# A minibinder on the strands, loop and helix of YkoU

The binder covers a surface of the putative ATP-dependent DNA ligase YkoU from Legionella sainthelensi that runs from strands rich in hydrophobic side chains, across a loop of mixed polarity, to a helix. All structures and binding effects described here are computed, and however reasonable they look, none has been measured.

Target sequence: MHEIKFDGYRIIAFIHDKKIHLKTRNNNDWTNYLLSIEQAIKKLSLQRVILDGELVLLDKHGYSDFQLLQNTIKVNANAPYVYYIFDILYYDQFDLRSLPLLKRKQILKELLAGGNKTLR

Starting minibinder, 92 residues: QQKLLSNDELYELIKKNYGEEAAEAFRRFVETGSEEEFKRAIEELGRAIGERVRFHRAVSRGPKLSLEFKRDLYQALVTSRPSFEEVERELQ

Here is the predicted structure of the unmutated complex.
């Protein structure tokens, strides 16, 4: 199952109050392609956060489908993308990169504790 | 760098760099484990650095994060404070 979670696009989310930028590993800004993700992030009302994660589309069995993702990106910004968030690098006034990864994941768990089908 | 300092080491660092009031507030926080003392320690740190220190409510509220974890966040703040923009630039 771990390889299925990496069958998408690596996306870093830069969140500065109401301004959200979703960037690929090559620093391309995909925010306008990912309105469903942007809207889900806005509901969290975050101030200054940097998230690292994997963008996927899931089939009806819950597996990531990279071909479906490729064919949907740039075509439908409101598709039911899922953003699997595996790290948080900055939080409010804190550079978290000096904390062990396990503790950064604990911050993520609390941040996402309300349940979200889009932000996992 | 992922080195965590002991409470005694962190107390001395805070005392040296931010003053005795901030260091004592940190000590009370780690000794009591209370949310109120954590907020007070954050307030004293903000006073010492001349900036209001803020946490998002989803993280700072109640017992959602352990005392140990809040202490580690405190260490991260007192040891390194790059801006959002500086970290954003480094991640390009």
């Amino acid at each position: 199952m771990h390889e299925i979670k990496f069958d998408g696009y690596r996306i870093i989310a830069f969140i500065h109050d109401k301004k959200i930028h979703l960037k690929t590993r090559n620093n391309n800004d995909w925010t306008n392609y990912l309105l469903s993700i942007e809207q889900a992030i806005k509901k969290l009302s975050l101030q200054r956060v940097i998230l690292d994660g994997e963008l996927v589309l899931l089939d009806k069995h819950g597996y990531s489908d990279f071909q479906l993702l490729q064919n949907t990106i740039k075509v439908n910004a409101n598709a039911p993308y899922v953003y699997y968030i595996f790290d948080i690098l900055y939080y409010d006034q804190f550079d978290l990169r000096s904390l062990p990864l396990l503790k950064r994941k604990q911050i993520l768990k609390e941040l996402l504790a309300g349940g979200n089908k889009t932000l996992r | 760098q992922q080195k965590l300092l002991s409470n005694d080491e962190l107390y001395e660092l805070i005392k040296k760099n931010y003053g005795e009031e901030a260091a004592e507030a940190f000590r009370r926080f780690v000794e009591t484990g209370s949310e109120e003392e954590f907020k007070r320690a954050i307030e004293e740190l903000g006073r010492a650095i001349g900036e209001r220190v803020r946490f998002h409510r989803a993280v700072s509220r109640g017992p959602k994060l352990s005392l140990e974890f809040k202490r580690d966040l405190y260490q991260a703040l007192v040891t390194s404070r790059p801006s959002f923009e500086e970290v954003e630039r480094e991640l390009q």

Each design modifies the reference, the best sequence so far. Residues belong to the binder unless marked as the target's.

## Helix 5 and the binder's loops

With Lys64His + Val87Trp, the modelled interface deteriorates sharply, and no reliable binding arrangement emerges. In the reference, Lys64 touches target Glu110, while Val87 in helix 5 sits among target Ile50, Tyr90, Asp95 and Arg97. Tryptophan may be too large there, though its effect is not isolated.

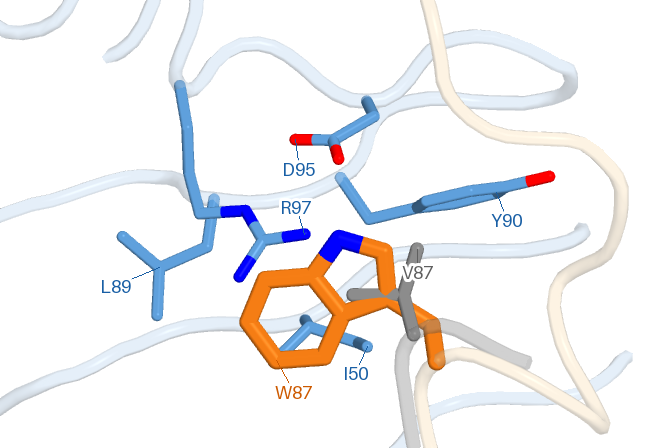
Val87Trp, with the old side chain gray, the new one orange, and target Ile50, Leu89, Tyr90, Asp95 and Arg97 blue. Dashes in these pictures mark polar contacts in a single prediction; the text goes by what most predictions agree on, which may be fewer bonds.

His56Val + Val87Asp also brings a large deterioration and leaves the binder's placement uncertain. Valine cannot reproduce the hydrogen bond from the His56 side chain to the backbone of target Ser45. Aspartate would put a negative charge beside target Ile50 and Asp95, probably an unwelcome setting.

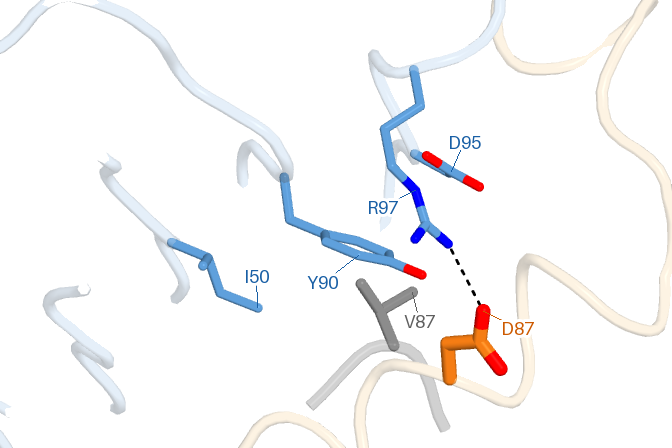
Val87Asp among target Ile50, Tyr90, Asp95 and Arg97.

With Arg54Tyr + Pro82Ser + Glu88Val, the modelled interface improves, and this design becomes the reference. Tyr54 keeps a backbone hydrogen bond to target Gln93 and adds packing against it. Ser82 gains a hydrogen bond to target Asp95, and Val88 offers target Phe14 an uncharged partner. Any of the three may contribute.

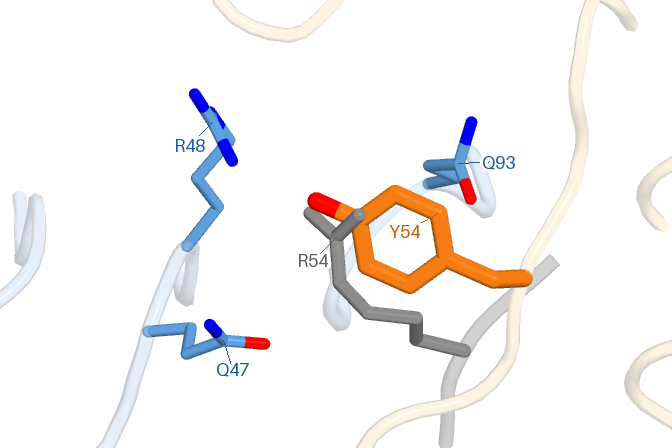
Arg54Tyr near target Gln47, Arg48 and Gln93.

## Helix 4 and its flanks

Phe69Met + Asp72Ser + Gln92Ser leaves the modelled interface about level, so the reference stands. Methionine preserves helix 4's packing against target Ile107 and Glu110. The serines give up a salt bridge to target Lys103 and most of a contact with target Asn27, suggesting that neither is essential.

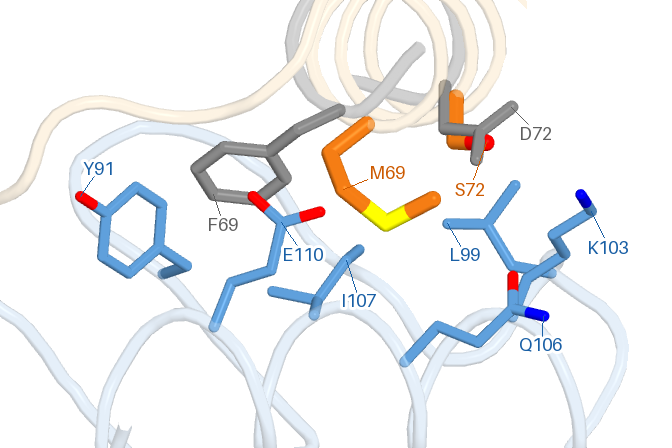
Phe69Met + Asp72Ser facing target Lys103, Gln106, Ile107 and Glu110.

Arg52Tyr + Tyr54Asn likewise makes little difference. In this binder loop, position 52 loses its backbone hydrogen bond to target Gln93, while Asn54 keeps its own without the ring's packing.

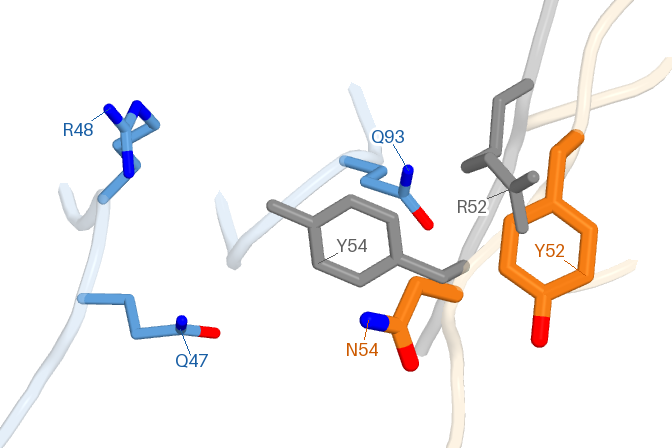
Arg52Tyr + Tyr54Asn near target Gln47, Arg48 and Gln93.

After Pro63Ile + Leu73Tyr + Ser80Arg, the modelled interface deteriorates. Packing actually grows, as Ile63 reaches target Leu111 and Tyr73 reaches target Leu96 and Ile107. Arg80 trades serine's hydrogen bond to target Asp95 for a salt bridge but approaches target Arg97, and repulsion between the arginines may outweigh the gains.

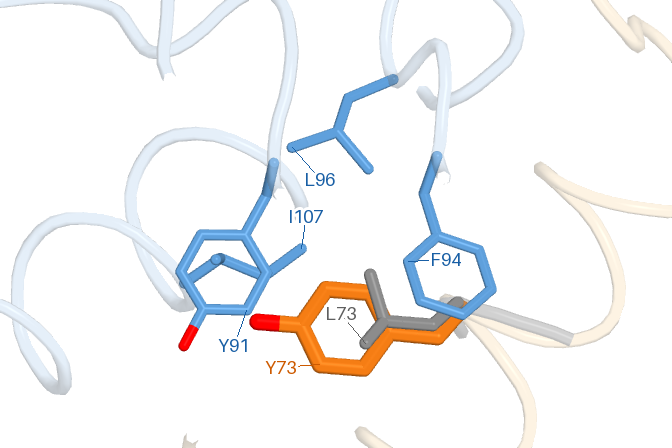
Leu73Tyr among target Tyr91, Phe94, Leu96 and Ile107.

Pro63Met + Ala76Pro causes a severe deterioration, with no dependable model of the complex. Pro63 has no lasting target contact in the reference, whereas Ala76 rests against target Leu96 and Leu99. Proline lacks the backbone NH used in helical hydrogen bonds and plausibly distorts helix 4.

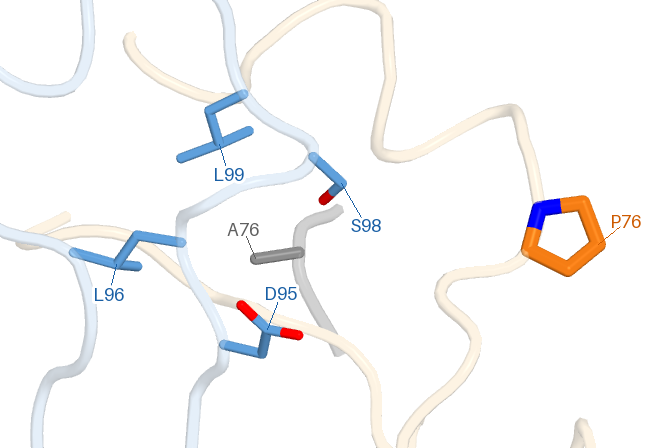
Ala76Pro, laid onto the reference's pose, beside target Asp95, Leu96, Ser98 and Leu99.

With Arg57His + Glu90Asp, the modelled interface holds steady. Neither residue at loop position 57 engages the target consistently, and in helix 5 the shorter aspartate still forms the salt bridge to target Arg97.

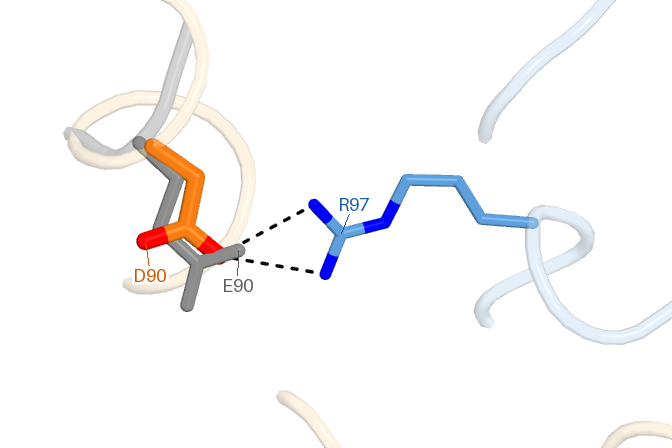
Glu90Asp opposite target Arg97.

Phe69Val + Leu77Phe improves the modelled interface, and both replacements enter the reference. Val69 still meets target Ile107 and Glu110, exchanging target Tyr91 for Gln106. Phe77 stays on target Phe94 and extends to target Gln93. Its broader aromatic face may suit that loop, but the two contributions cannot be separated.

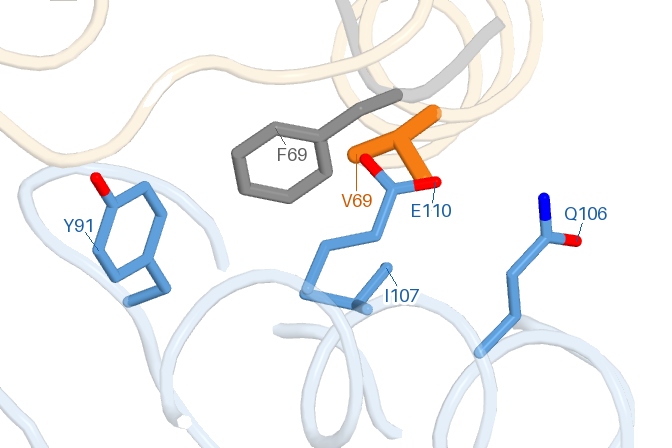
Phe69Val beside target Tyr91, Gln106, Ile107 and Glu110.

## Around the target's loop and strands

Phe55Leu + Gln92Leu has no appreciable effect. Leu55 maintains the contact with target Phe94, and the terminal residue shifts from target Asn27 to Phe14, a hydrophobic pairing that brings no evident gain.

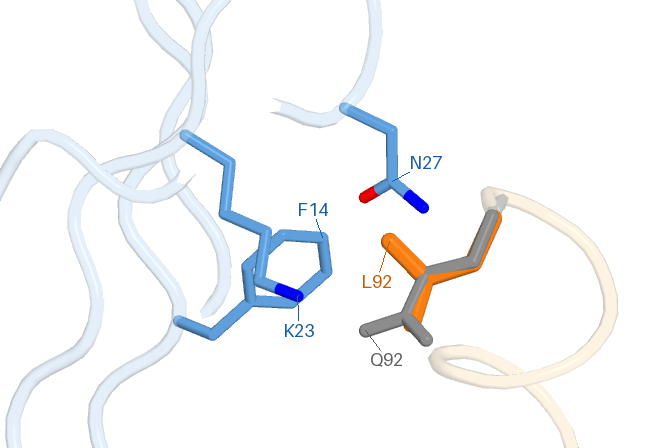
Gln92Leu near target Phe14, Lys23 and Asn27.

Under Ala76Gly + Glu90Ala, the modelled interface deteriorates greatly. Glycine removes the methyl group lying against target Leu96 and Leu99 and may loosen helix 4, while Ala90 abolishes the salt bridge to target Arg97. Either loss could be responsible.

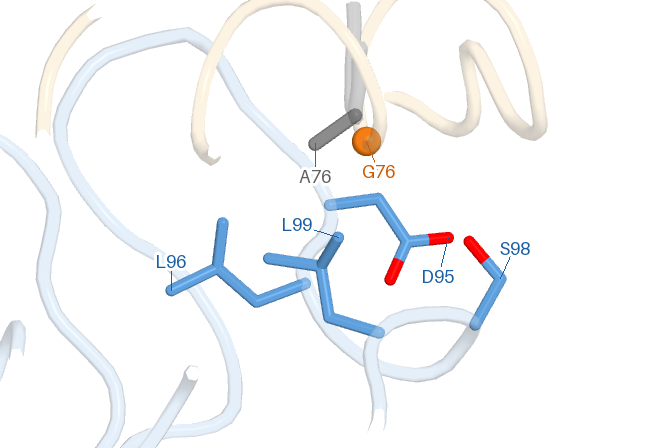
Ala76Gly beside target Asp95, Leu96, Ser98 and Leu99.

Tyr54Asn + Phe77Gln + Ser83Phe produces another large deterioration. Positions 52 and 54 lose their backbone hydrogen bonds to target Gln93, polar Gln77 retains only target Phe94, and position 83 still just grazes target Tyr90. Since Asn54 is tolerated in an earlier design, suspicion falls on the other replacements or the combination.

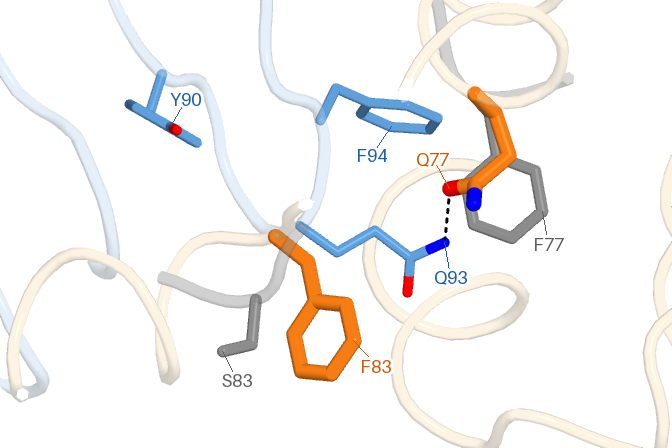
Phe77Gln + Ser83Phe with target Tyr90, Gln93 and Phe94.

## From the target's helix across to its strands

Val69Phe + Asp72Leu leaves the modelled interface much as it is. Asp72 only brushes the target in the current reference, whereas leucine lies against target Lys103 and Ile107. Phe69 reaches target Tyr91 and Leu111. Losses elsewhere, including the hydrogen bond from Glu68 to target Gln106, may offset this packing.

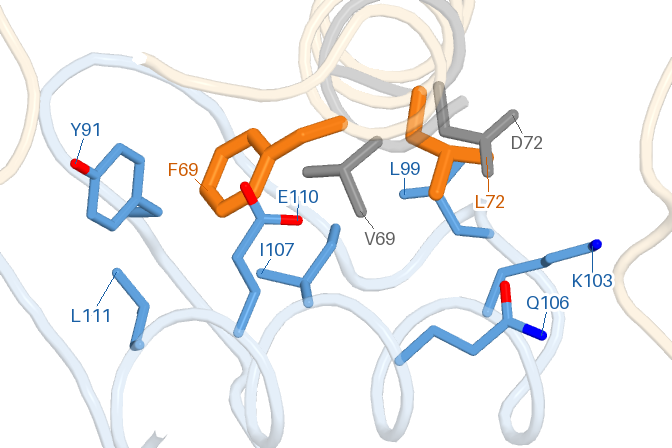
Val69Phe + Asp72Leu facing target Tyr91, Lys103, Ile107, Glu110 and Leu111.

Leu67Pro + Phe84Tyr is also about neutral. Position 67 has no regular target partner and lies at the start of helix 4, where proline is usually easier to accommodate. Tyr84 keeps most of phenylalanine's contacts and adds a hydrogen bond to the backbone of target Ile15, without apparent benefit.

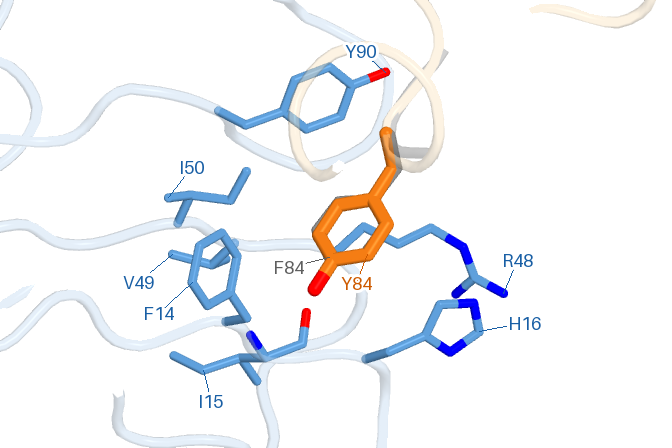
Phe84Tyr among target Ile15, His16, Arg48, Ile50 and Tyr90.

With Phe55Tyr + Val69Tyr + Val87Trp, the modelled interface deteriorates steeply. Tyr55 leaves target Phe94, and although Tyr69 keeps valine's partners, neighbouring Glu68 loses its polar bonds to target Lys103 and Gln106. Trp87 gains hydrogen bonds to target Leu89 and Asp95, so its own contacts do not explain the decline. Still, both designs containing it fare badly.

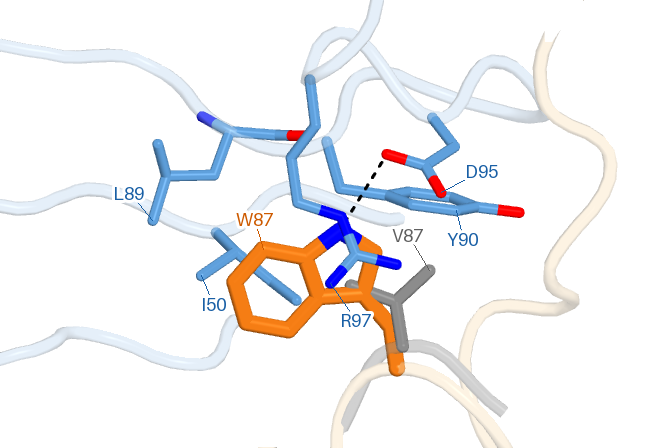
Val87Trp among target Ile50, Leu89, Tyr90, Asp95 and Arg97.

Leu65Phe + Glu90Gln changes little overall. Phe65 makes fuller contact with target Tyr91 and Glu110, and Gln90 replaces the salt bridge to target Arg97 with a hydrogen bond. A neutral polar partner may therefore suffice there.

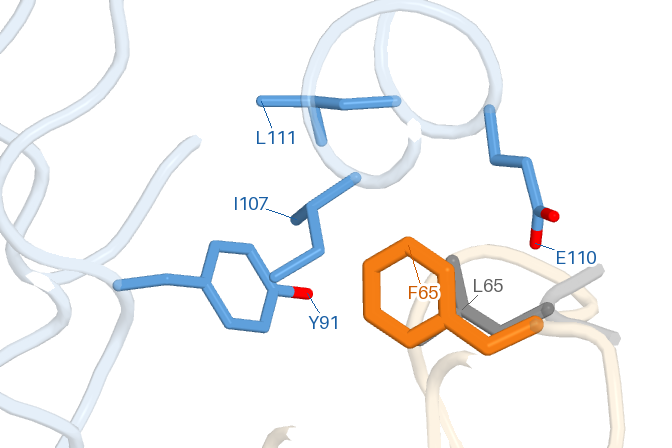
Leu65Phe near target Tyr91, Ile107, Glu110 and Leu111.

Following Glu51Arg + Asp72Phe, the modelled interface improves, giving a new reference. Position 51 makes no persistent target contact before or after. Phe72 spreads over target Lys103, Gln106 and Ile107, although Glu68 loses its salt bridge. The ring is the likelier contributor, perhaps covering this helix more fully than leucine does, but it is never tested alone.

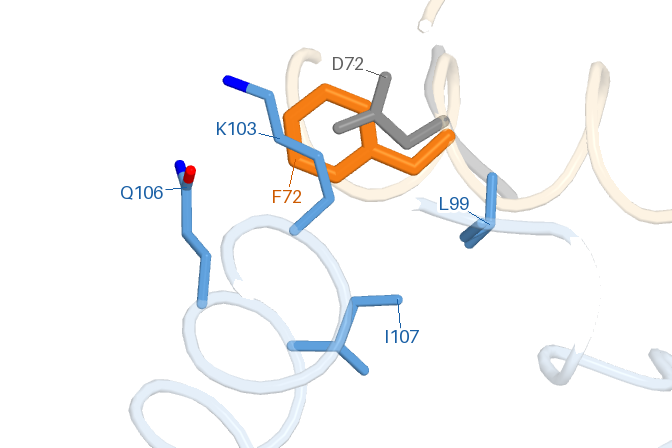
Asp72Phe beside target Leu99, Lys103, Gln106 and Ile107.

## The interface as a whole

This last reference is the best design, and its modelled interface improves greatly on the starting one. It carries Glu51Arg + Arg54Tyr + Phe69Val + Asp72Phe + Leu77Phe + Pro82Ser + Glu88Val.

Final sequence: QQKLLSNDELYELIKKNYGEEAAEAFRRFVETGSEEEFKRAIEELGRAIGRRVYFHRAVSRGPKLSLEVKRFLYQAFVTSRSSFEEVVRELQ

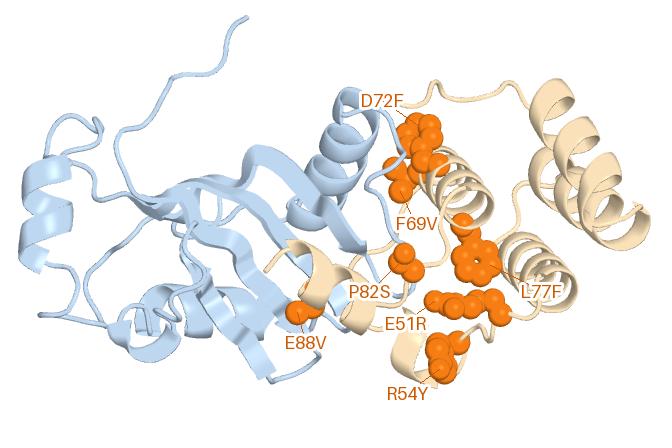
The final complex, with the target pale blue, the binder pale orange and side chains that differ from the start as orange spheres.

The predictions favor a binder that meets this target with two largely hydrophobic helical faces. On helix 4, that means an aromatic ring at 72 against the target's helix and another at 77 against target Phe94, supported by a nonpolar residue at 69, leucine at 73 and alanine at 76. On helix 5, phenylalanine or tyrosine at 84, compact valines at 87 and 88, and Leu91 cover the target's strands. The target's loop is best served by polar partners: serines at 80 and 82 beside target Asp95, and an acid or amide at 90 for target Arg97.

The predictions argue against tryptophan or aspartate at 87, proline or glycine at 76, glutamine at 77, arginine at 80 and alanine at 90. Each of these appears only alongside other replacements, so the individual cautions remain inferences.